Engineer: A lone tyrosine stands in the helical part of this site on phage protein GP46, which also takes in strands and loops. We have a 93-residue minibinder to go against it.

The target is: MTPLGQYWADPQLGSRLHELARAKDSATTRRLAQQYAEQALQPLQDDNRARRIDVSVSRLAQGDLRLHIDVEAANGNLQTFTHPVKVI

The starting binder is: SEKEKVEKIINLILKLMEPISEKEIKKIKKEIEKLEKEISLQLKIIVGIALALVFGQLKFGGKDPKINIKIIEKLLKQLAKKVGIPFDPKYFQ

Folding the sequences together gives this model.
Amino acid sequence: MTPLGQYWADPQLGSRLHELARAKDSATTRRLAQQYAEQALQPLQDDNRARRIDVSVSRLAQGDLRLHIDVEAANGNLQTFTHPVKVI
Amino acid sequence: SEKEKVEKIINLILKLMEPISEKEIKKIKKEIEKLEKEISLQLKIIVGIALALVFGQLKFGGKDPKINIKIIEKLLKQLAKKVGIPFDPKYFQ
Repeated sequence: MTPLGQYWADPQLGSRLHELARAKDSATTRRLAQQYAEQALQPLQDDNRARRIDVSVSRLAQGDLRLHIDVEAANGNLQTFTHPVKVI
Repeated sequence: SEKEKVEKIINLILKLMEPISEKEIKKIKKEIEKLEKEISLQLKIIVGIALALVFGQLKFGGKDPKINIKIIEKLLKQLAKKVGIPFDPKYFQ
């Protein structure tokens, strides 16, 4: 018998890896959603049509995100847009 | 395919920019929602922002509606580029 056999039999290791993968995927998905929205809106700042664009993403439920976009247009108007996004 | 679904979404968004009835608007919105379920996260977000501009939830250029139209065109170009659809200028007069 080798010590490696005892390593493979640890049931808590599998549970922790599953939890870490699920948490990482959720946080990663929110970060990607923010980046994608910022990229889509970048030309507005490059063209000076918006002074400030703030994007944040929150989780509504598993598989559902809420995209929050706050925009200060070049004329000073403040706008907020929220959008649900299904990821599953 | 994802390409076909994005092509349909682009055409539906272009129809929303025409003077159409509220009943047709509701029908098109439902159809876009169905198609959105079957495309990637990045494409969903671009579509959502484009729709916000179409319906005036996001508005740039003050009183000049052509500014929002130009921004919508850039977003549709991004969609087309990401799935390999030719960008056809006749859709954007």

How should I read the outcomes?

Analyst: Both the structures and the binding outcomes are computational estimates, and none has been measured. Each variant is built on the running best and compared with it.

Engineer: True or false: with K74F, the binder no longer binds as well as the starting design.

Analyst: True, predicted binding falls. Lys74, on binder helix 4, forms a salt bridge with target Asp47. Phenylalanine has no charge to offer and rests on target Pro43 instead. Binder Gln78 also loses its hydrogen bond to the backbone of target Ala40.

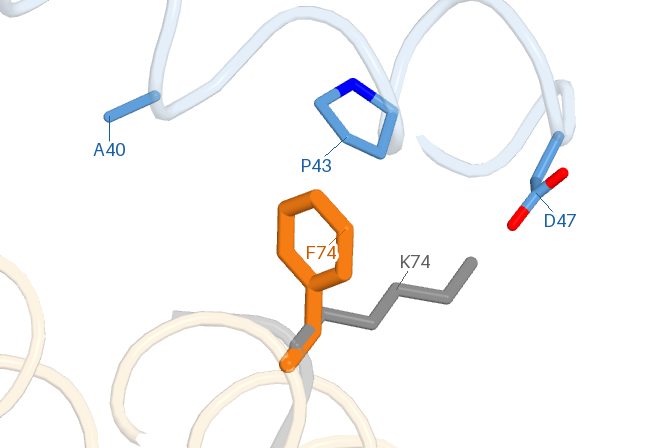
K74F near target Ala40, Pro43 and Asp47, with the old side chain gray, the new one orange and target residues blue. Each close-up shows one of several predicted models, with close polar atoms joined by dashes; the discussion ignores those that don't recur across predictions.

Engineer: Say whether A52F raises binding.

Analyst: It doesn't; the prediction is lower. Ala52, on binder helix 3, lies against target Phe81. The larger ring reaches target Thr82 and His83 too, so the added contact brings no benefit, perhaps because space is tight.

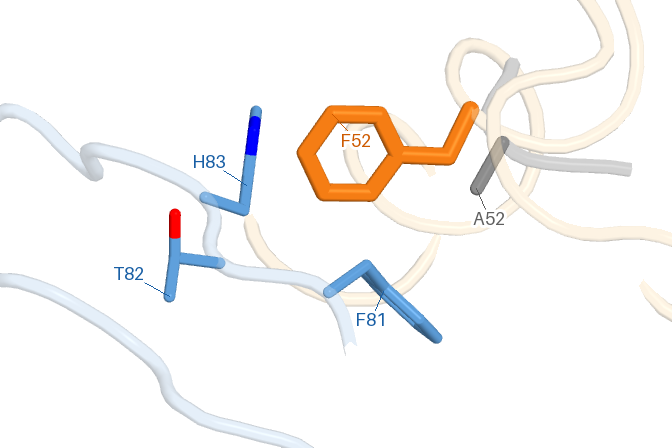
A52F beside target Phe81, Thr82 and His83.

Engineer: Is complex formation favoured or disfavoured by I49F?

Analyst: Neither; it is modelled as about the same. Binder Ile49, on helix 3, meets target Ala37, Leu41 and Ile69. Phenylalanine keeps those and adds target Ala40 and Phe81. This hydrophobic patch seems to accept either side chain, and isoleucine stays.

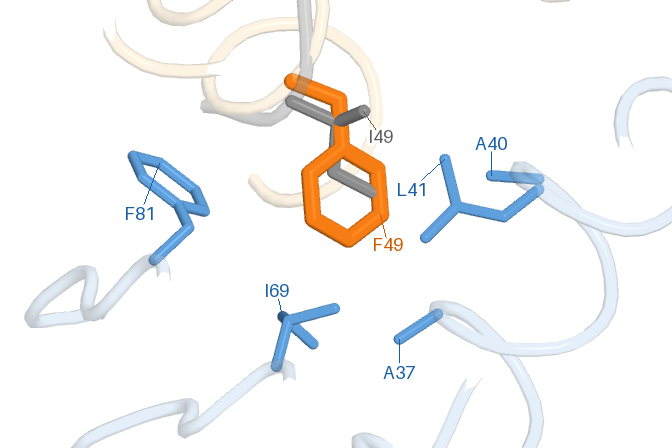
I49F among target Ala37, Ala40, Leu41, Ile69 and Phe81.

Engineer: Would I45L+K59R make the binder better?

Analyst: Probably not; it looks far worse, and the pose moves. On binder helix 3, Ile45 fits against target Ala33, Tyr36, Ala37 and Val85. Leucine trades the last two for target Leu67. Binder Arg59 keeps lysine's backbone hydrogen bond to target Gln79. I suspect leucine's different branching, but neither change is isolated.

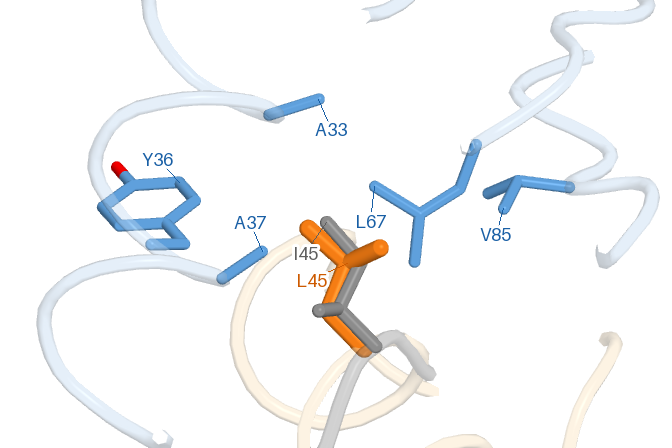
I45L with target Ala33, Tyr36, Ala37, Leu67 and Val85.

Engineer: I only have budget for variants that improve binding. Does L58I qualify?

Analyst: It qualifies; predicted binding rises sharply. Leu58, on binder helix 3, touches target Phe81, whereas isoleucine makes no consistent target contact. That doesn't explain the gain, which may be indirect. L58I becomes the running best.

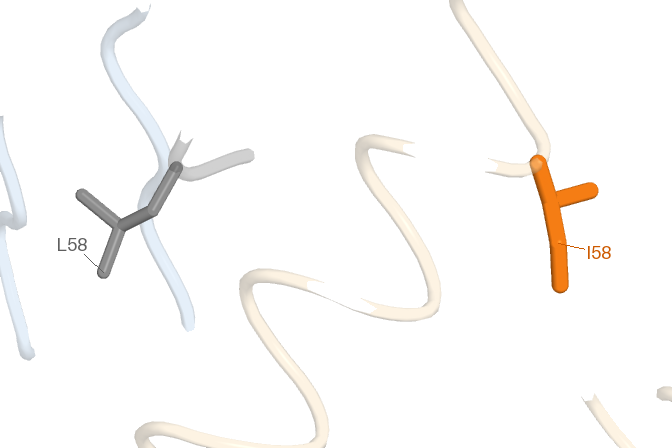
L58I, with the old binder laid onto the new pose and no target residue near enough to draw.

Engineer: Does K44I+L75E improve binding to the target?

Analyst: No, it is predicted to be much worse, with no reliable placement of the binder. In the running best, Lys44 on helix 3 rests on target Val85, and Leu75 on helix 4 on target Leu44. Putting a charge against that leucine could be costly, though K44I may contribute.

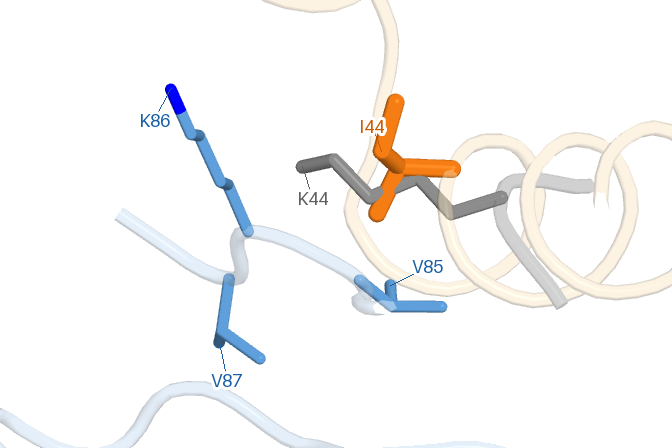
K44I near target Val85, Lys86 and Val87, with the variant laid onto the earlier design's pose.

Engineer: True or false: with K74F added to L58I, the binder falls behind the running best.

Analyst: True, and far behind in the prediction. Here binder Lys74 lies against target Leu44, and with phenylalanine no trustworthy pose emerges. A flexible, charged chain seems to suit this spot better than a rigid ring in both backgrounds.

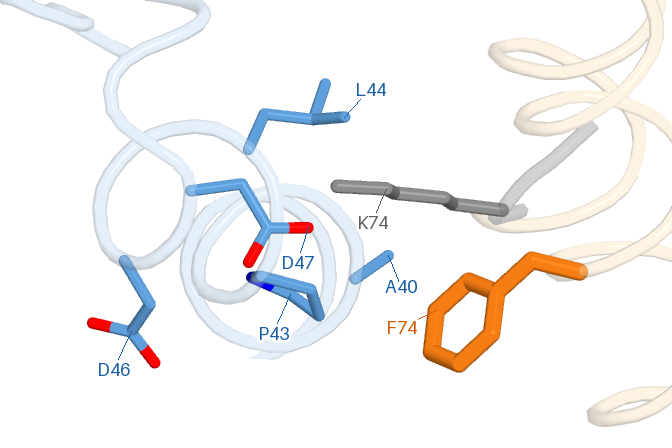
K74F near target Ala40, Pro43, Leu44, Asp46 and Asp47.

Engineer: Say whether D64E+I67L raises binding.

Analyst: It does, by the prediction. Asp64, in a binder loop, only grazes the target. Glutamate, one carbon longer, hydrogen-bonds to target Asn75 and Asn77, touches target Ala73 and makes a backbone hydrogen bond to target Gln79. On helix 4, binder Leu67 keeps isoleucine's contacts with target Arg49, Ala50 and Ala73 and adds target Val71. Binder Lys63 also gains a backbone bond to that glutamine. The pair shares the credit and joins L58I in the running best.

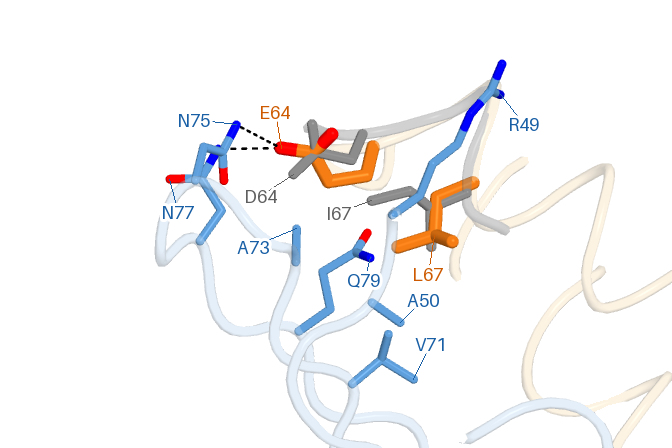
D64E+I67L with target Arg49, Ala50, Val71, Ala73, Asn75, Asn77 and Gln79.

Engineer: Is complex formation favoured or disfavoured by Q42E+L67I?

Analyst: Disfavoured, as computed. On binder helix 3, Glu42 sits on target Tyr36 just as glutamine does. Binder Ile67, however, holds none of leucine's contacts steadily, and the loop loses hydrogen bonds to target Asn75 and Gln79. That points toward L67I without excluding the new charge.

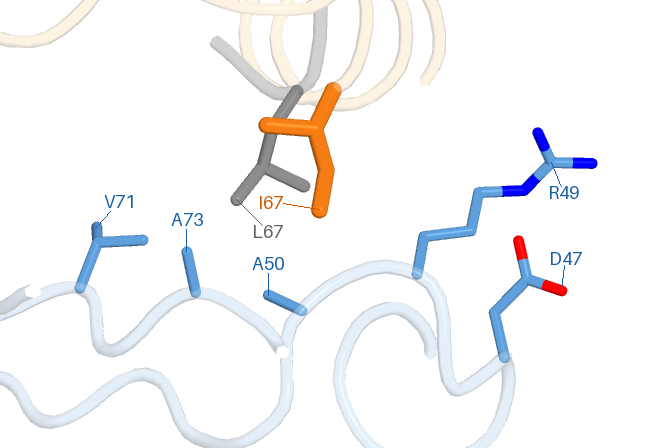
L67I near target Asp47, Arg49, Ala50, Val71 and Ala73.

Engineer: Would Q57N+Q78K make the binder better?

Analyst: Probably not; it looks worse. Gln57, on binder helix 3, merely brushes target Gln79 and Phe81, and asparagine makes no lasting contact. On helix 4, binder Lys78 still touches target Ala40 but lacks glutamine's hydrogen bond to its backbone, a plausible cost.

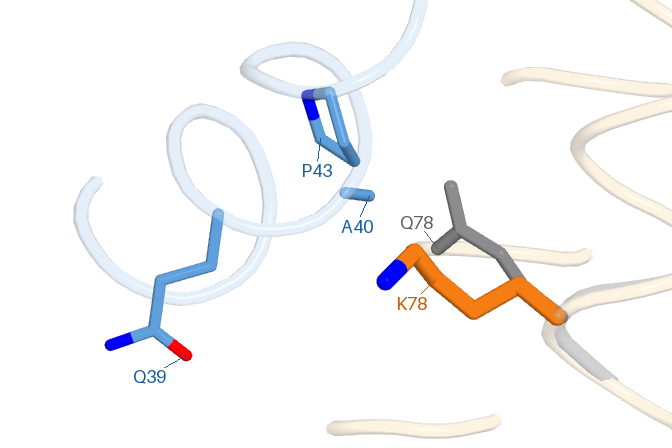
Q78K beside target Gln39, Ala40 and Pro43.

Engineer: Does I46Q+Q78Y earn a place in my budget?

Analyst: It doesn't; expected binding drops steeply. Position 46, on binder helix 3, hardly meets target Ala40 with either side chain. Binder Tyr78 loses both the hydrogen bond and the packing there. Glutamine's amide may matter, though I46Q also removes a hydrophobic side chain that could support the fold.

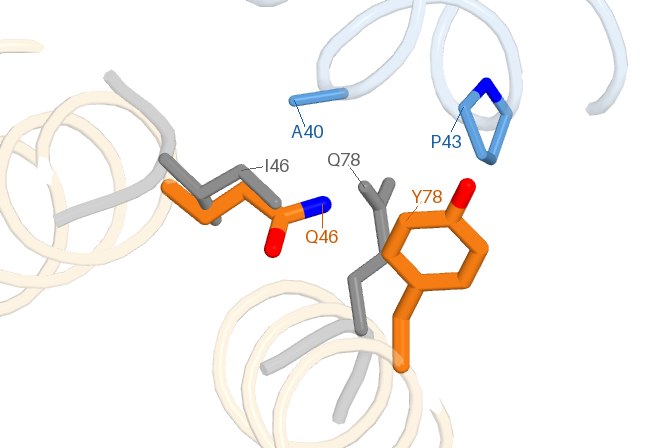
I46Q+Q78Y near target Ala40 and Pro43.

Engineer: Does G56K+E64N improve binding?

Analyst: No, the modelled binding is far worse. On binder helix 3, lysine replaces a glycine that scarcely touches target Phe81; it packs there and hydrogen-bonds to the backbone of target Thr80. But binder Asn64 loses all of glutamate's hydrogen bonds to the target. Its shorter reach may be responsible, although both changes could count.

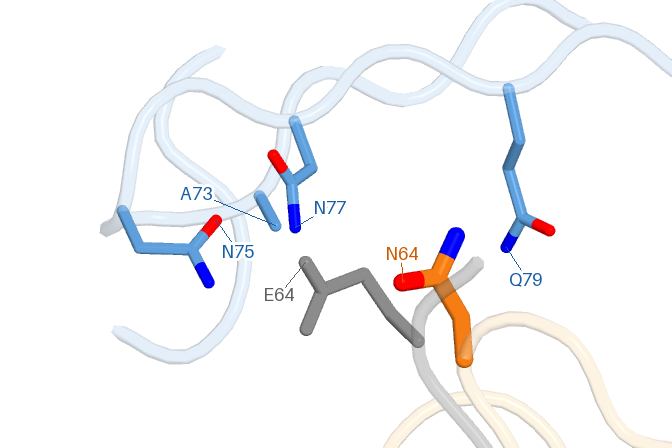
E64N with target Ala73, Asn75, Asn77 and Gln79.

Engineer: True or false: with L67I+K74E, the binder no longer binds as well as the running best.

Analyst: True, it is predicted to bind less well. Binder Ile67 keeps target Arg49 and Ala50 but loses target Val71 and Ala73. Binder Glu74 still touches target Leu44, yet an acid cannot replace lysine's salt bridge to target Asp47. Either loss could matter.

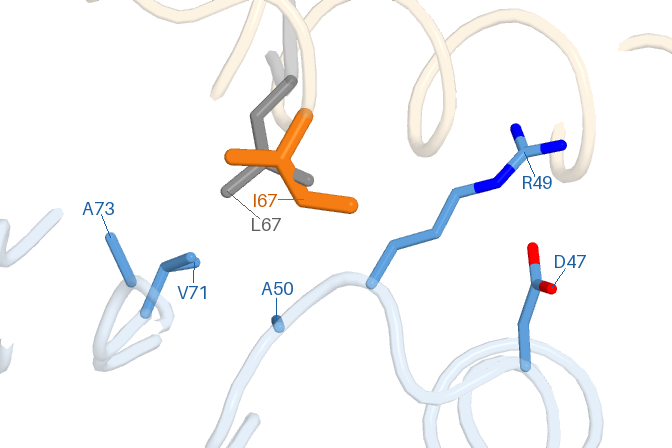
L67I beside target Asp47, Arg49, Ala50, Val71 and Ala73.

Engineer: Say whether K63Q raises binding.

Analyst: It doesn't; it lowers predicted binding greatly. In the binder loop, Lys63 packs against target Gln79 and bonds to it through the backbone. Glutamine makes only glancing contact, and neighbouring Glu64 lets go of target Asn77. Lysine's long chain may help hold the whole loop in place.

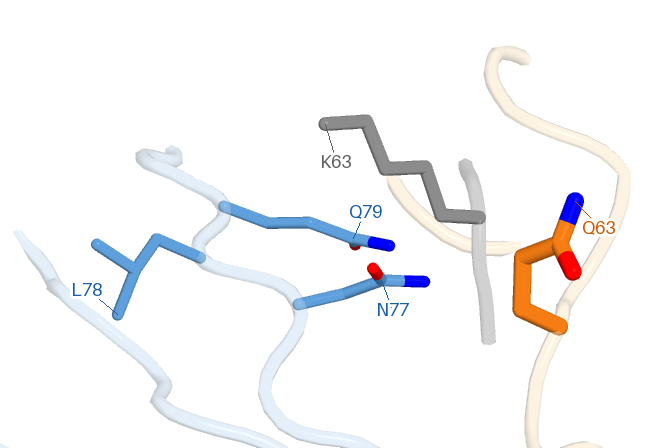
K63Q near target Asn77, Leu78 and Gln79.

Engineer: Is complex formation favoured or disfavoured by N68Y+L75W?

Analyst: Strongly disfavoured, in the prediction. Both sit on binder helix 4. Tyr68 keeps asparagine's hydrogen bond to target Gln79 and adds packing on it and on target Val71 and Phe81. Trp75 spreads from target Leu44 onto target Ala40 and Leu41. Meanwhile binder Lys63 loses its backbone bond and binder Ala52 leaves target His83, so the added bulk may unseat other contacts.

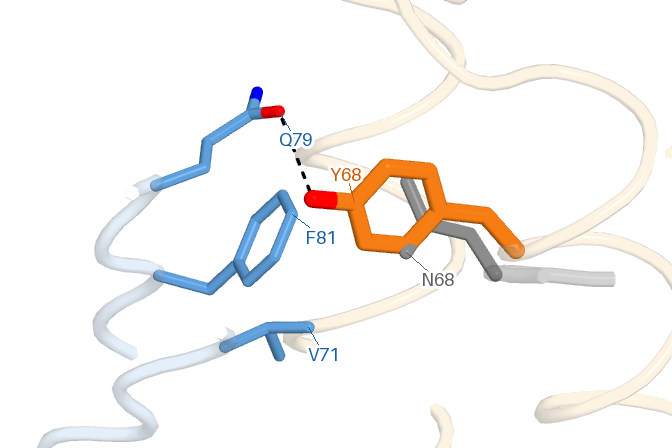
N68Y with target Val71, Gln79 and Phe81.

Engineer: Would F55Y+K63S make the binder better?

Analyst: Probably not; it looks much worse. Phe55, on binder helix 3, rests on target His83, which tyrosine only skims. Binder Ser63 loses lysine's hold on target Gln79, and binder Glu64 again releases target Asn77. This echoes K63Q, though F55Y's share is unknown.

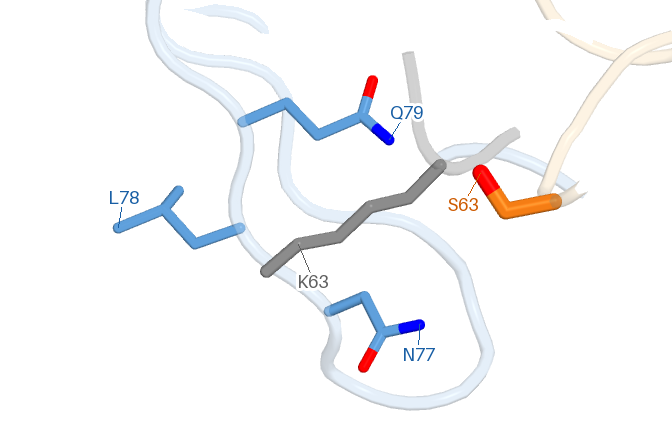
K63S near target Asn77, Leu78 and Gln79.

Engineer: On the same budget, does E64D+L67M qualify?

Analyst: It doesn't; computed binding goes far down. Binder Asp64 keeps glutamate's charge but none of its steady contacts, which suggests that length matters. Binder Met67 retains only target Arg49 from leucine's patch, so it may share the blame.

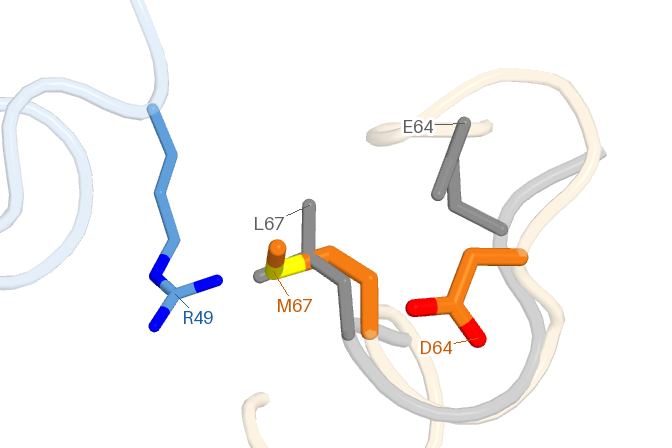
E64D+L67M near target Arg49, with the old binder laid onto the new pose.

Engineer: Which design is best overall?

Analyst: L58I+D64E+I67L, which has a confidently modelled interface and is predicted to bind far better than the start.

Its sequence is: SEKEKVEKIINLILKLMEPISEKEIKKIKKEIEKLEKEISLQLKIIVGIALALVFGQIKFGGKEPKLNIKIIEKLLKQLAKKVGIPFDPKYFQ

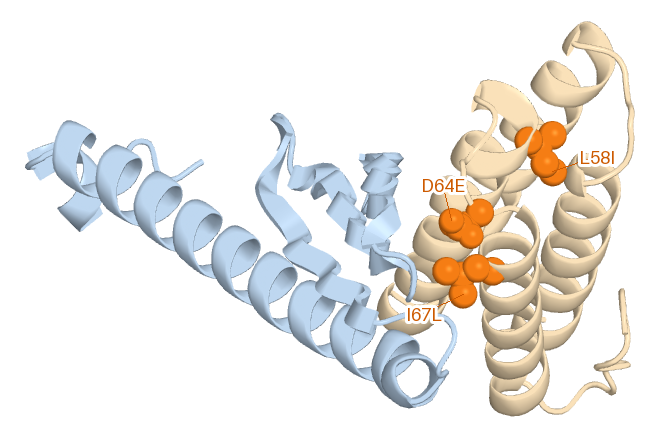
The final complex, with the target pale blue, the binder pale orange and side chains that differ from the start as orange spheres.

Engineer: So what does this target want from a binder?

Analyst: The predictions favor a hydrophobic face on binder helix 3: Ile45 against target Tyr36 and Val85, isoleucine or phenylalanine at 49, a small residue at 52, and isoleucine at 58 despite its lack of contact. In the binder loop they favor long side chains, Lys63 and Glu64, to engage target Asn75, Asn77 and Gln79. On binder helix 4 they favor Leu67 against target Val71 and Ala73, Lys74 beside target Asp47, Leu75 on target Leu44, and Gln78 bonding to the backbone of target Ala40.

They argue against shortening those loop side chains, placing acids at binder positions 74 or 75, and adding aromatic bulk at 52, 68, 74, 75 or 78. Much of that rests on paired changes, so it is firmest for binder positions 52, 58, 63 and 74, each of which is also changed alone.